Side-chain changes in a minibinder against a Burkholderia DUF2384 protein

The target is a DUF2384 domain-containing protein from Burkholderia.

Target sequence: MSLVTPEAVAAVTELRPVPHMLAELGALVCGGLPKSALRAGVEHATQLADAQRALLGRIIPEAIYKRRRDRLTRDESEKTERLVRIVATTTSVWSDESDACGFLSTPHPELEGLALLDVALSEFGARRVEELL

Starting minibinder sequence: MSALEILYAPMYRLYELLLEGKEEAARIIREAEEGSEADREARREYEQTLAMIEAMEIILRSLKRQVEEERRQ

Structure prediction before any mutation:
């Protein structure tokens, strides 16, 4: 199991119809994921309401999210997919989704206090890690 | 088994999955039509996976050292 499958992404985002090919998932992201996909993604990433709000805000400002009627932009959808991929990958390793999400959110002194979730969502994730080295 | 040793196994497993995902994404990039949706999706996944691998290597190195120190005490 080398890549997170399109089906695994769909399970976390609750997408319908379920994409079965990477190209199908890519097309859905390009066209704009439904607003509900982001909500589902943050709810799978953490059960803490304050953390859900903070995570959502990193992808789209809360005021804009509230006014948004149906679909995310392509950029917001790409960020949503980033979040969902790491959530799906990590939960595949732990028997308890809560433990997986707790691990993703744990700050690491070795990463100057960043959590792995912060690295996964950063546009400059690789560069930030290099700066720490 | 200490708490640190218990955490090491699933963290290392995640790291292995990330390494496998990087290789699979690289294969798709080589084989897919340039500019296709599969190509774009694989390139995005490759970049995220590289960042996560680098972070995991830092964390795992530190944790392994701590586990070894506990065993010597």
């Amino acid at each position: 199991m080398s890549l997170v499958t399109p089906e695994a992404v769909a399970a976390v985002t609750e997408l319908r119809p379920v994409p079965h090919m990477l190209a199908e998932l890519g097309a859905l992201v390009c066209g704009g994921l439904p607003k509900s996909a982001l909500r589902a993604g943050v709810e799978h990433a953490t059960q803490l309401a304050d953390a859900q709000r903070a995570l959502l805000g990193r992808i789209i400002p809360e005021a804009i999210y509230k006014r948004r009627r149906d679909r995310l932009t392509r950029d917001e959808s790409e960020k949503t997919e980033r979040l969902v991929r790491i959530v799906a990958t990590t939960t595949s390793v732990w028997s308890d989704e809560s433990d997986a999400c707790g691990f993703l959110s744990t700050p690491h002194p070795e990463l100057e206090g960043l959590a792995l979730l912060d690295v996964a969502l950063s546009e400059f994730g690789a560069r930030r890690v290099e700066e720490l080295l | 088994m200490s708490a640190l040793e218990i955490l090491y196994a699933p963290m290392y497993r995640l790291y292995e999955l990330l390494l496998e995902g990087k290789e699979e994404a690289a294969r798709i990039i080589r084989e897919a039509e340039e500019g296709s949706e599969a190509d774009r999706e694989a390139r995005r996944e490759y970049e995220q996976t590289l960042a996560m691998i680098e972070a995991m290597e830092i964390i795992l190195r530190s944790l392994k050292r701590q586990v070894e120190e506990e065993r010597r005490q």

Every structure here and every shift in binding is a computational prediction, and none has been checked by measurement.

1. Predicted binding strength for the M52L candidate is higher than for the starting design. Met52, on the binder's second helix, lies against a hydrophobic patch made of target Ile86, Leu116, Val119 and Ala120, and leucine keeps all of these but Leu116. Nearby, binder Glu47 settles against target Gly125 and Ala126, and binder Glu54 forms a salt bridge with target Arg128. The shorter, less flexible side chain may let this stretch of helix seat better. This candidate becomes the parent, the design on which further changes are made.

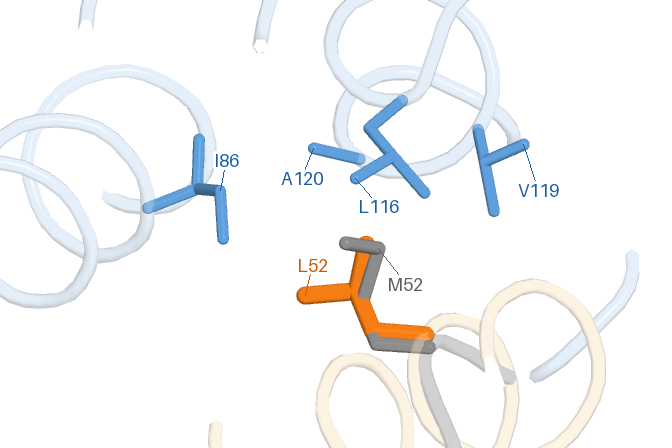
M52L, with the old side chain in gray, the new one in orange, and target Ile86, Leu116, Val119 and Ala120 in blue. Dashes in these pictures mark polar contacts in a single prediction; some don't hold up in repeat predictions, and the text doesn't count them.

2. With E41R, predicted affinity improves over the parent. Binder Glu41, on the second helix, pairs with target Arg85 but also sits close to the negative charge of target Glu81. Arginine turns that repulsion into a salt bridge and stays on target Gly26, while letting go of Leu22 and Leu25. Binder Glu37 gains a bridge to target Arg74, although binder Arg44 loses its own to Glu81. The better charge match probably outweighs the lost contacts, and E41R is carried forward.

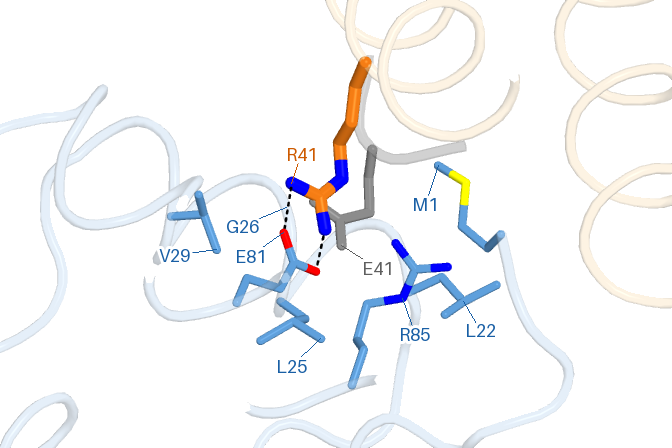
E41R beside target Leu22, Leu25, Gly26, Glu81 and Arg85.

3. L14S is predicted to disfavor complex formation. Leu14 projects from the binder's first helix onto target Thr89, Thr90 and Phe103, a surface that serine only grazes. New contacts appear, including binder Leu7 on target Trp94 and binder Leu17 on target Val93, but they apparently cannot make up for a small polar group replacing a substantial hydrophobic one. Leu14 stays.

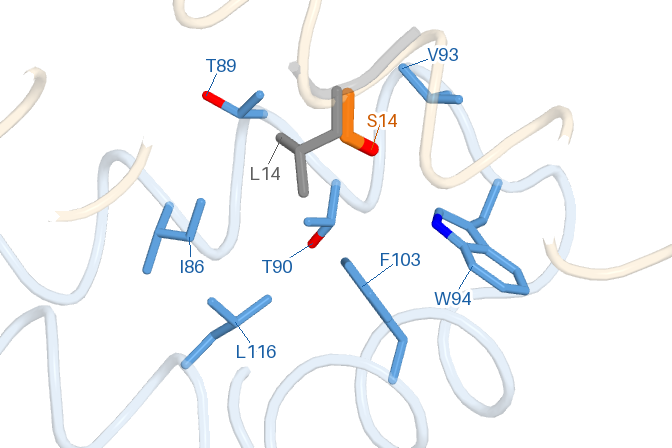
L14S among target Thr89, Thr90, Val93, Trp94 and Phe103.

4. Modelled binding strength for A51E is about level with the parent. Binder Ala51, midway along the second helix, touches target Phe124, whereas glutamate forms a salt bridge with target Arg82. An ion pair has to repay the cost of drawing its charges partly out of water, and this one may simply break even. The change is not kept.

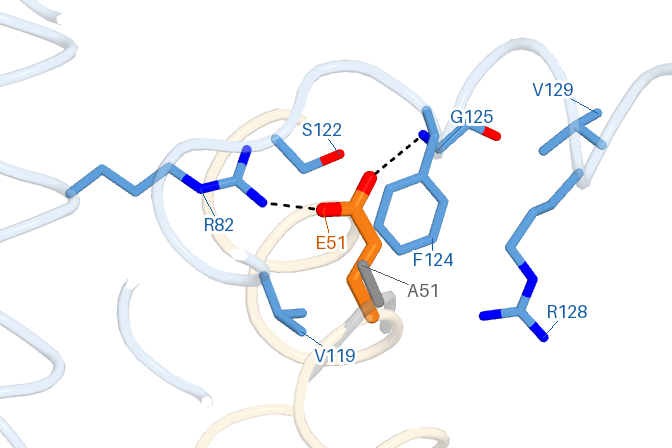
A51E with target Arg82, Val119 and Phe124 around it.

5. With E47S, computed affinity stays about where the parent has it. In the parent, Glu47 on the second helix only brushes target Gly125. Serine rests more closely on that loop residue, and farther off, binder Glu20 gains a hydrogen bond to the backbone of target Met1. Neither seems to add much overall, and the parent keeps Glu47.

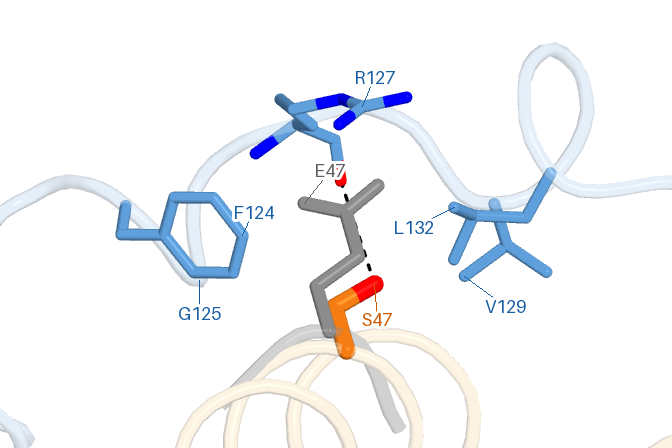
E47S next to target Phe124, Gly125, Arg127 and Val129.

6. E47A is expected to leave complex formation essentially unaffected. Alanine exchanges the glutamate's glancing contact with target Gly125 for packing against target Val129. Since acidic, small polar and small nonpolar side chains all fare alike, binder position 47 probably contributes little. The parent is unchanged.

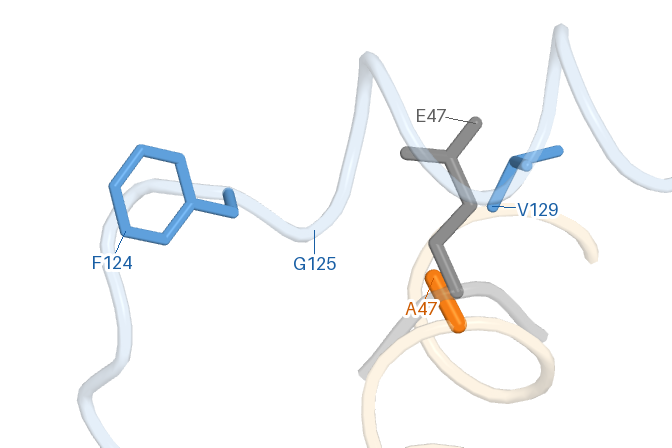
E47A facing target Phe124, Gly125 and Val129.

7. The P10K candidate is predicted to bind more strongly than the parent. Pro10, in the binder's first helix, lies on target Trp94, and lysine spans both Trp94 and Val93, presumably with the hydrocarbon part of its side chain. Replacing proline also restores a backbone amide hydrogen, which may steady the helix. On the second helix, binder Ile58 gains target Leu133, while binder Ala55 and Met56 lose target Val119 and Phe103, respectively. P10K joins the parent.

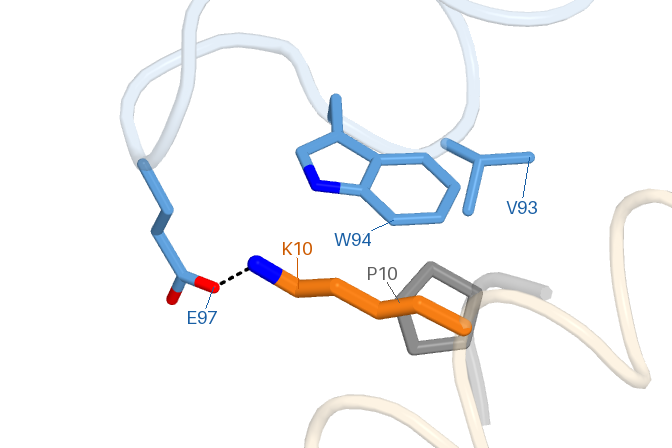
P10K alongside target Val93, Trp94 and Glu97.

8. With A55P, the parent's predicted affinity is roughly retained. Binder Ala55, on the second helix, sits against target Leu111, and proline keeps that contact and adds Val129. Elsewhere the binder gains hydrogen bonds to target Ser2, while binder Leu14 slips off target Phe103. Proline usually strains a helix, so the neutral result may be a balance of gains and costs. Ala55 remains.

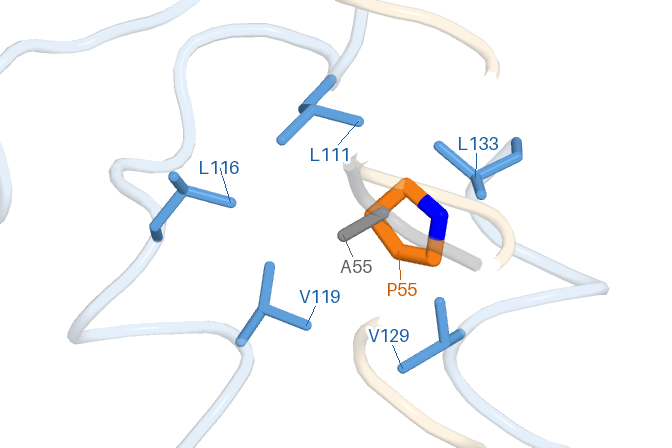
A55P near target Leu111, Val119 and Val129.

9. A55R is predicted to disfavor complex formation strongly. Arginine still touches target Leu111, as alanine does, and reaches Val119 too, but this puts a long, charged side chain against hydrophobic ones. Farther along the helix, binder Arg41 comes off target Gly26, binder Arg44 stops packing against target Glu78, and binder Glu37 approaches the like charge of Glu78. The helix may be shifting to make room. The change is dropped.

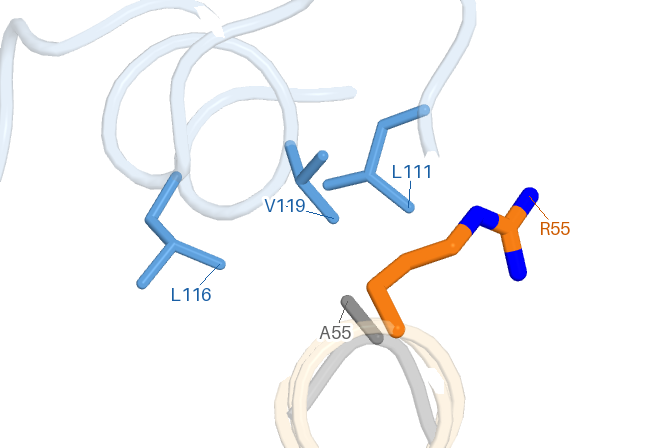
A55R against target Leu111, Leu116 and Val119.

10. Computed binding strength for A55E is far lower than for the parent. Glutamate also meets target Leu111 and Val119, and binder Ile58 loses its hold on target Leu111 and Leu133. Both signs of charge fare badly here while compact proline is tolerated, which suggests that this site needs a small, uncharged residue. These candidates do not separate the cost of size from that of charge. The parent keeps its alanine.

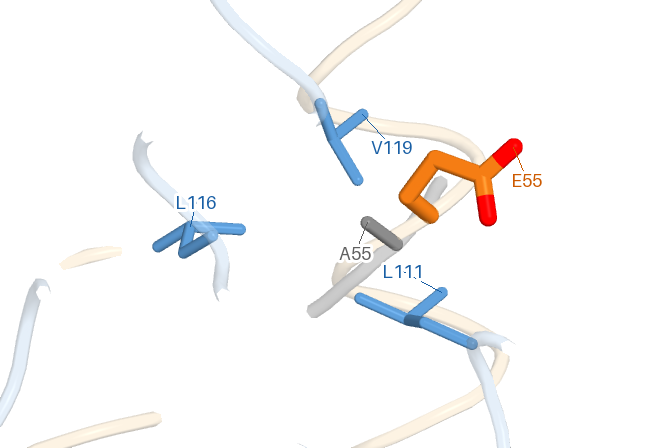
A55E against target Leu111, Leu116 and Val119.

11. With K10I, predicted affinity falls far below that of the parent. Binder Lys10 lies across target Val93 and Trp94, but the isoleucine candidate cannot be placed reliably on the target, so there are no new contacts to interpret. A side chain that branches next to the backbone might fit poorly in this part of the first helix, though that is conjecture. Lys10 is retained.

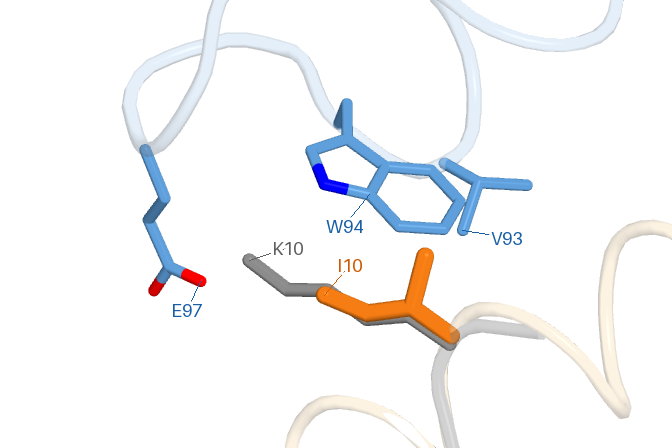
K10I laid onto the parent's pose, with target Val93, Trp94 and Glu97.

12. L17Q is expected to work heavily against complex formation. Leu17, on the binder's first helix, rests on target Thr89. Glutamine keeps that contact and adds target Leu3, and binder Glu45 gains a salt bridge to target Arg85, while binder Lys10 loses target Val93. These contacts do not explain so large a drop. Possibly the amide is partly buried without a partner, or the leucine helps hold the binder's helices together. Leu17 stays.

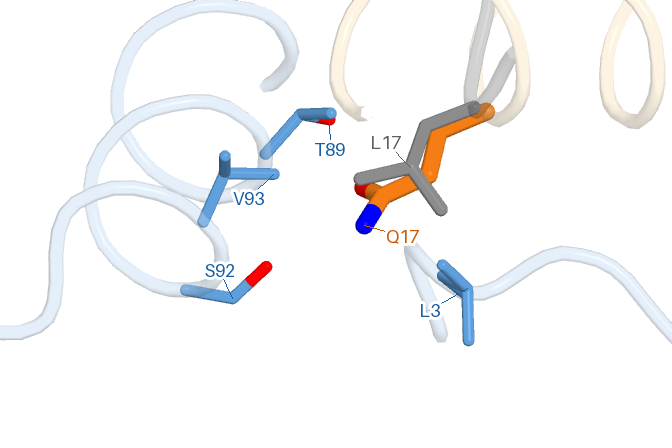
L17Q with target Leu3, Thr89, Ser92 and Val93.

13. Modelled binding strength for M11A is higher than for the parent. Binder Met11, on the first helix, leans on target Phe103, whereas alanine scarcely reaches Phe103 or Trp94. Other binder residues close in, with Leu7 meeting target Phe103, Leu14 meeting target Thr90 and Glu20 meeting target Ser2. Removing the bulky methionine plausibly lets the whole helix lie more snugly. M11A is carried forward.

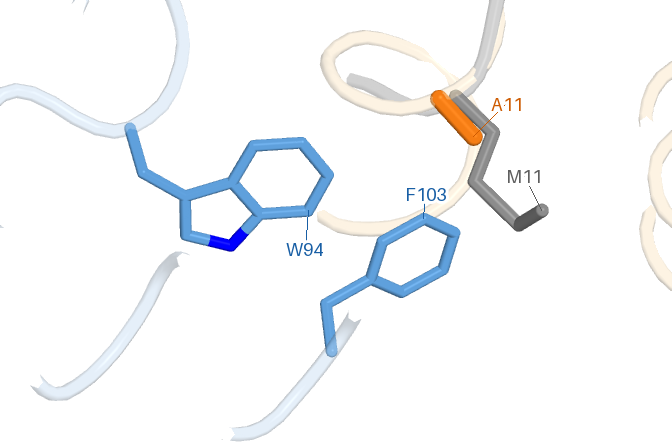
M11A beside target Trp94 and Phe103.

14. With A51S, computed affinity is much the same as for the parent. In this parent, binder Ala51 makes only marginal contact with target Val119, Arg127 and Val129. Serine lies against target Phe124, but packing is lost between binder Glu54 and target Val129, and between binder Glu20 and target Ser2. Taken with the glutamate result, this suggests a permissive position. The change is not adopted.

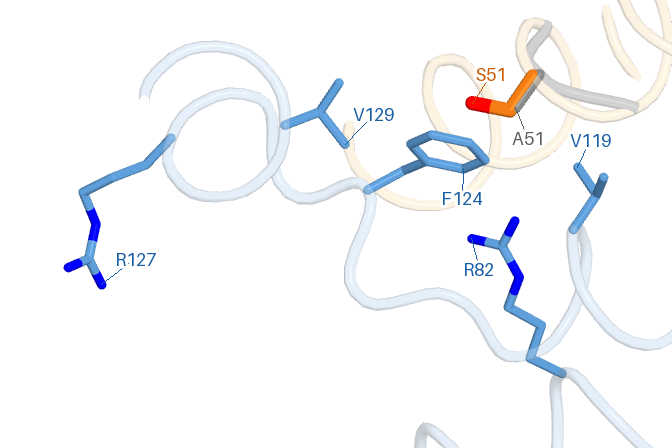
A51S among target Val119, Phe124, Arg127 and Val129.

15. I58W is predicted to make little difference to complex formation. Binder Ile58, toward the far end of the second helix, covers target Glu110 and Leu111. Tryptophan covers both and extends to target Leu133. There is evidently room for a large ring, but isoleucine may already supply the packing that matters. Ile58 remains.

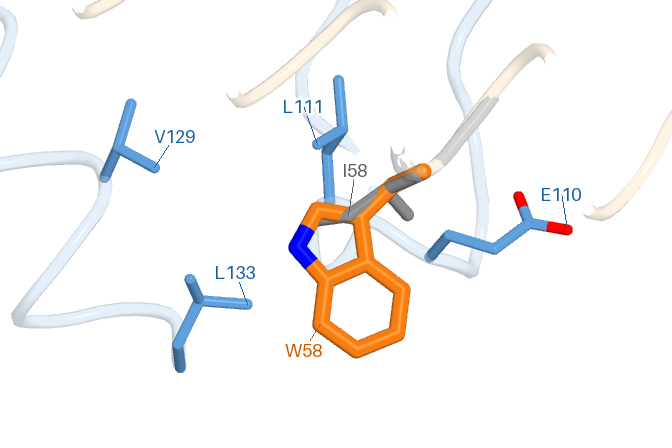
I58W next to target Glu110, Leu111 and Leu133.

16. Predicted binding strength for E54L is on a par with the parent. Binder Glu54, on the second helix, touches target Val129 and hydrogen bonds to its backbone. Leucine gives up that bond and lies against target Ala126, Val129 and Glu130, while target Leu116 gains binder Leu52 and loses binder Ile59. It looks like an even trade of polar for nonpolar contact, and Glu54 is kept.

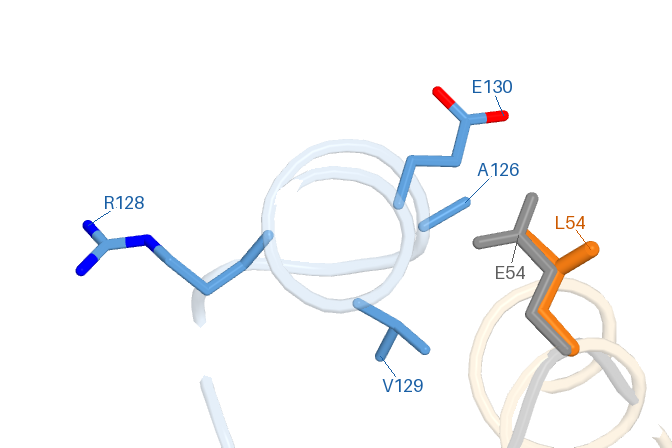
E54L facing target Ala126, Arg128, Val129 and Glu130.

17. With E37Q, modelled affinity holds near the parent's level. Glu37, early in the binder's second helix, forms a salt bridge with target Arg74, and the neutral glutamine rests on target Cys30 instead. Binder Glu20 and Glu24 also lose touch with target Ser2 and Leu3. These interactions seem to be modest or readily replaced. The parent is unchanged.

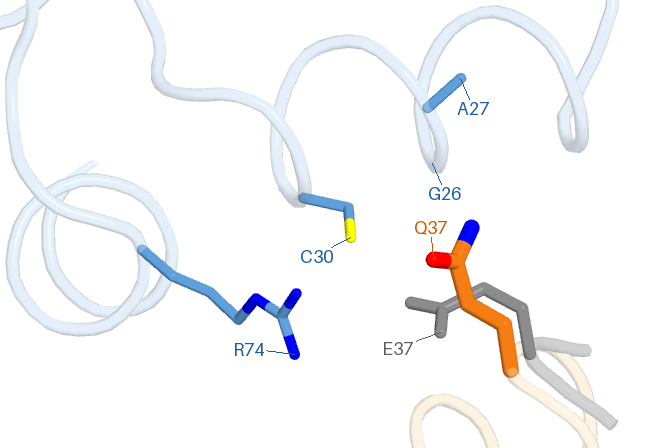
E37Q near target Gly26, Ala27, Cys30 and Arg74.

18. K10W is predicted to disfavor complex formation severely. Where binder Lys10 sits on target Val93 and Trp94, the tryptophan candidate yields no dependable bound arrangement, so contacts cannot account for the result. With isoleucine also faring badly and proline behind lysine, a reasonable inference is that this position prefers a slender, flexible chain with a tip that can stay in water. Lys10 is kept.

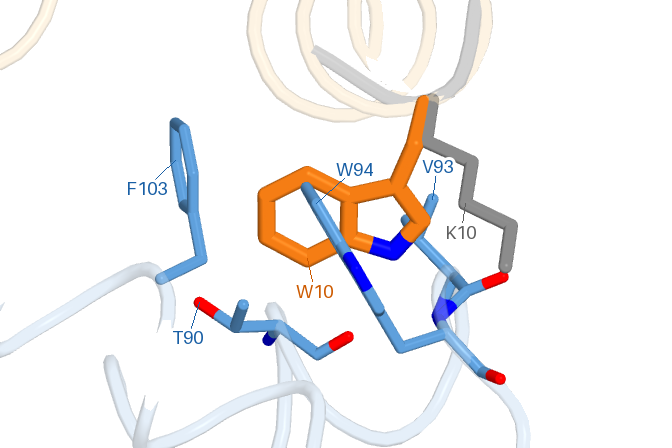
K10W laid onto the parent's pose, with target Thr90, Val93, Trp94 and Phe103.

The best design of the series is candidate 13, which carries P10K/M11A/E41R/M52L. It is predicted to bind far better than the starting design, and its interface is modelled with confidence.

Final sequence: MSALEILYAKAYRLYELLLEGKEEAARIIREAEEGSEADRRARREYEQTLALIEAMEIILRSLKRQVEEERRQ

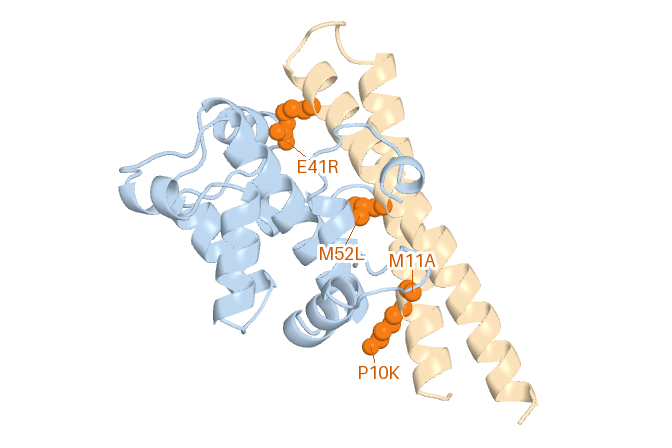
The whole final complex, with the target in pale blue, the binder in pale orange, and the side chains changed by P10K/M11A/E41R/M52L as orange spheres.

The predictions favor a binder whose first helix lies closely over target Thr89, Thr90, Val93, Trp94 and Phe103. That means leucine at binder positions 14 and 17, lysine at 10, and a small residue at 11, which appears to let binder Leu7 reach the target. On the second helix, they favor leucine at 52 against target Val119 and Ala120, and a compact, uncharged residue at 55 against target Leu111. Binder Met56, Ile58 and Ile59 continue this hydrophobic face, although only position 58 is varied here.

At the charged part of the site, the predictions favor arginine at binder position 41, opposite target Glu81. In the final model, binder Arg44 also pairs with target Glu78 and Glu81, and binder Glu45 with target Arg85. Binder positions 37, 47, 51, 54 and 58 accept the substitutions tried without predicted gain, so an added contact alone is little reason to keep a change. The things to avoid are polar replacements for the leucines at 14 and 17, long charged side chains at 55, and isoleucine, tryptophan or a return to proline at 10.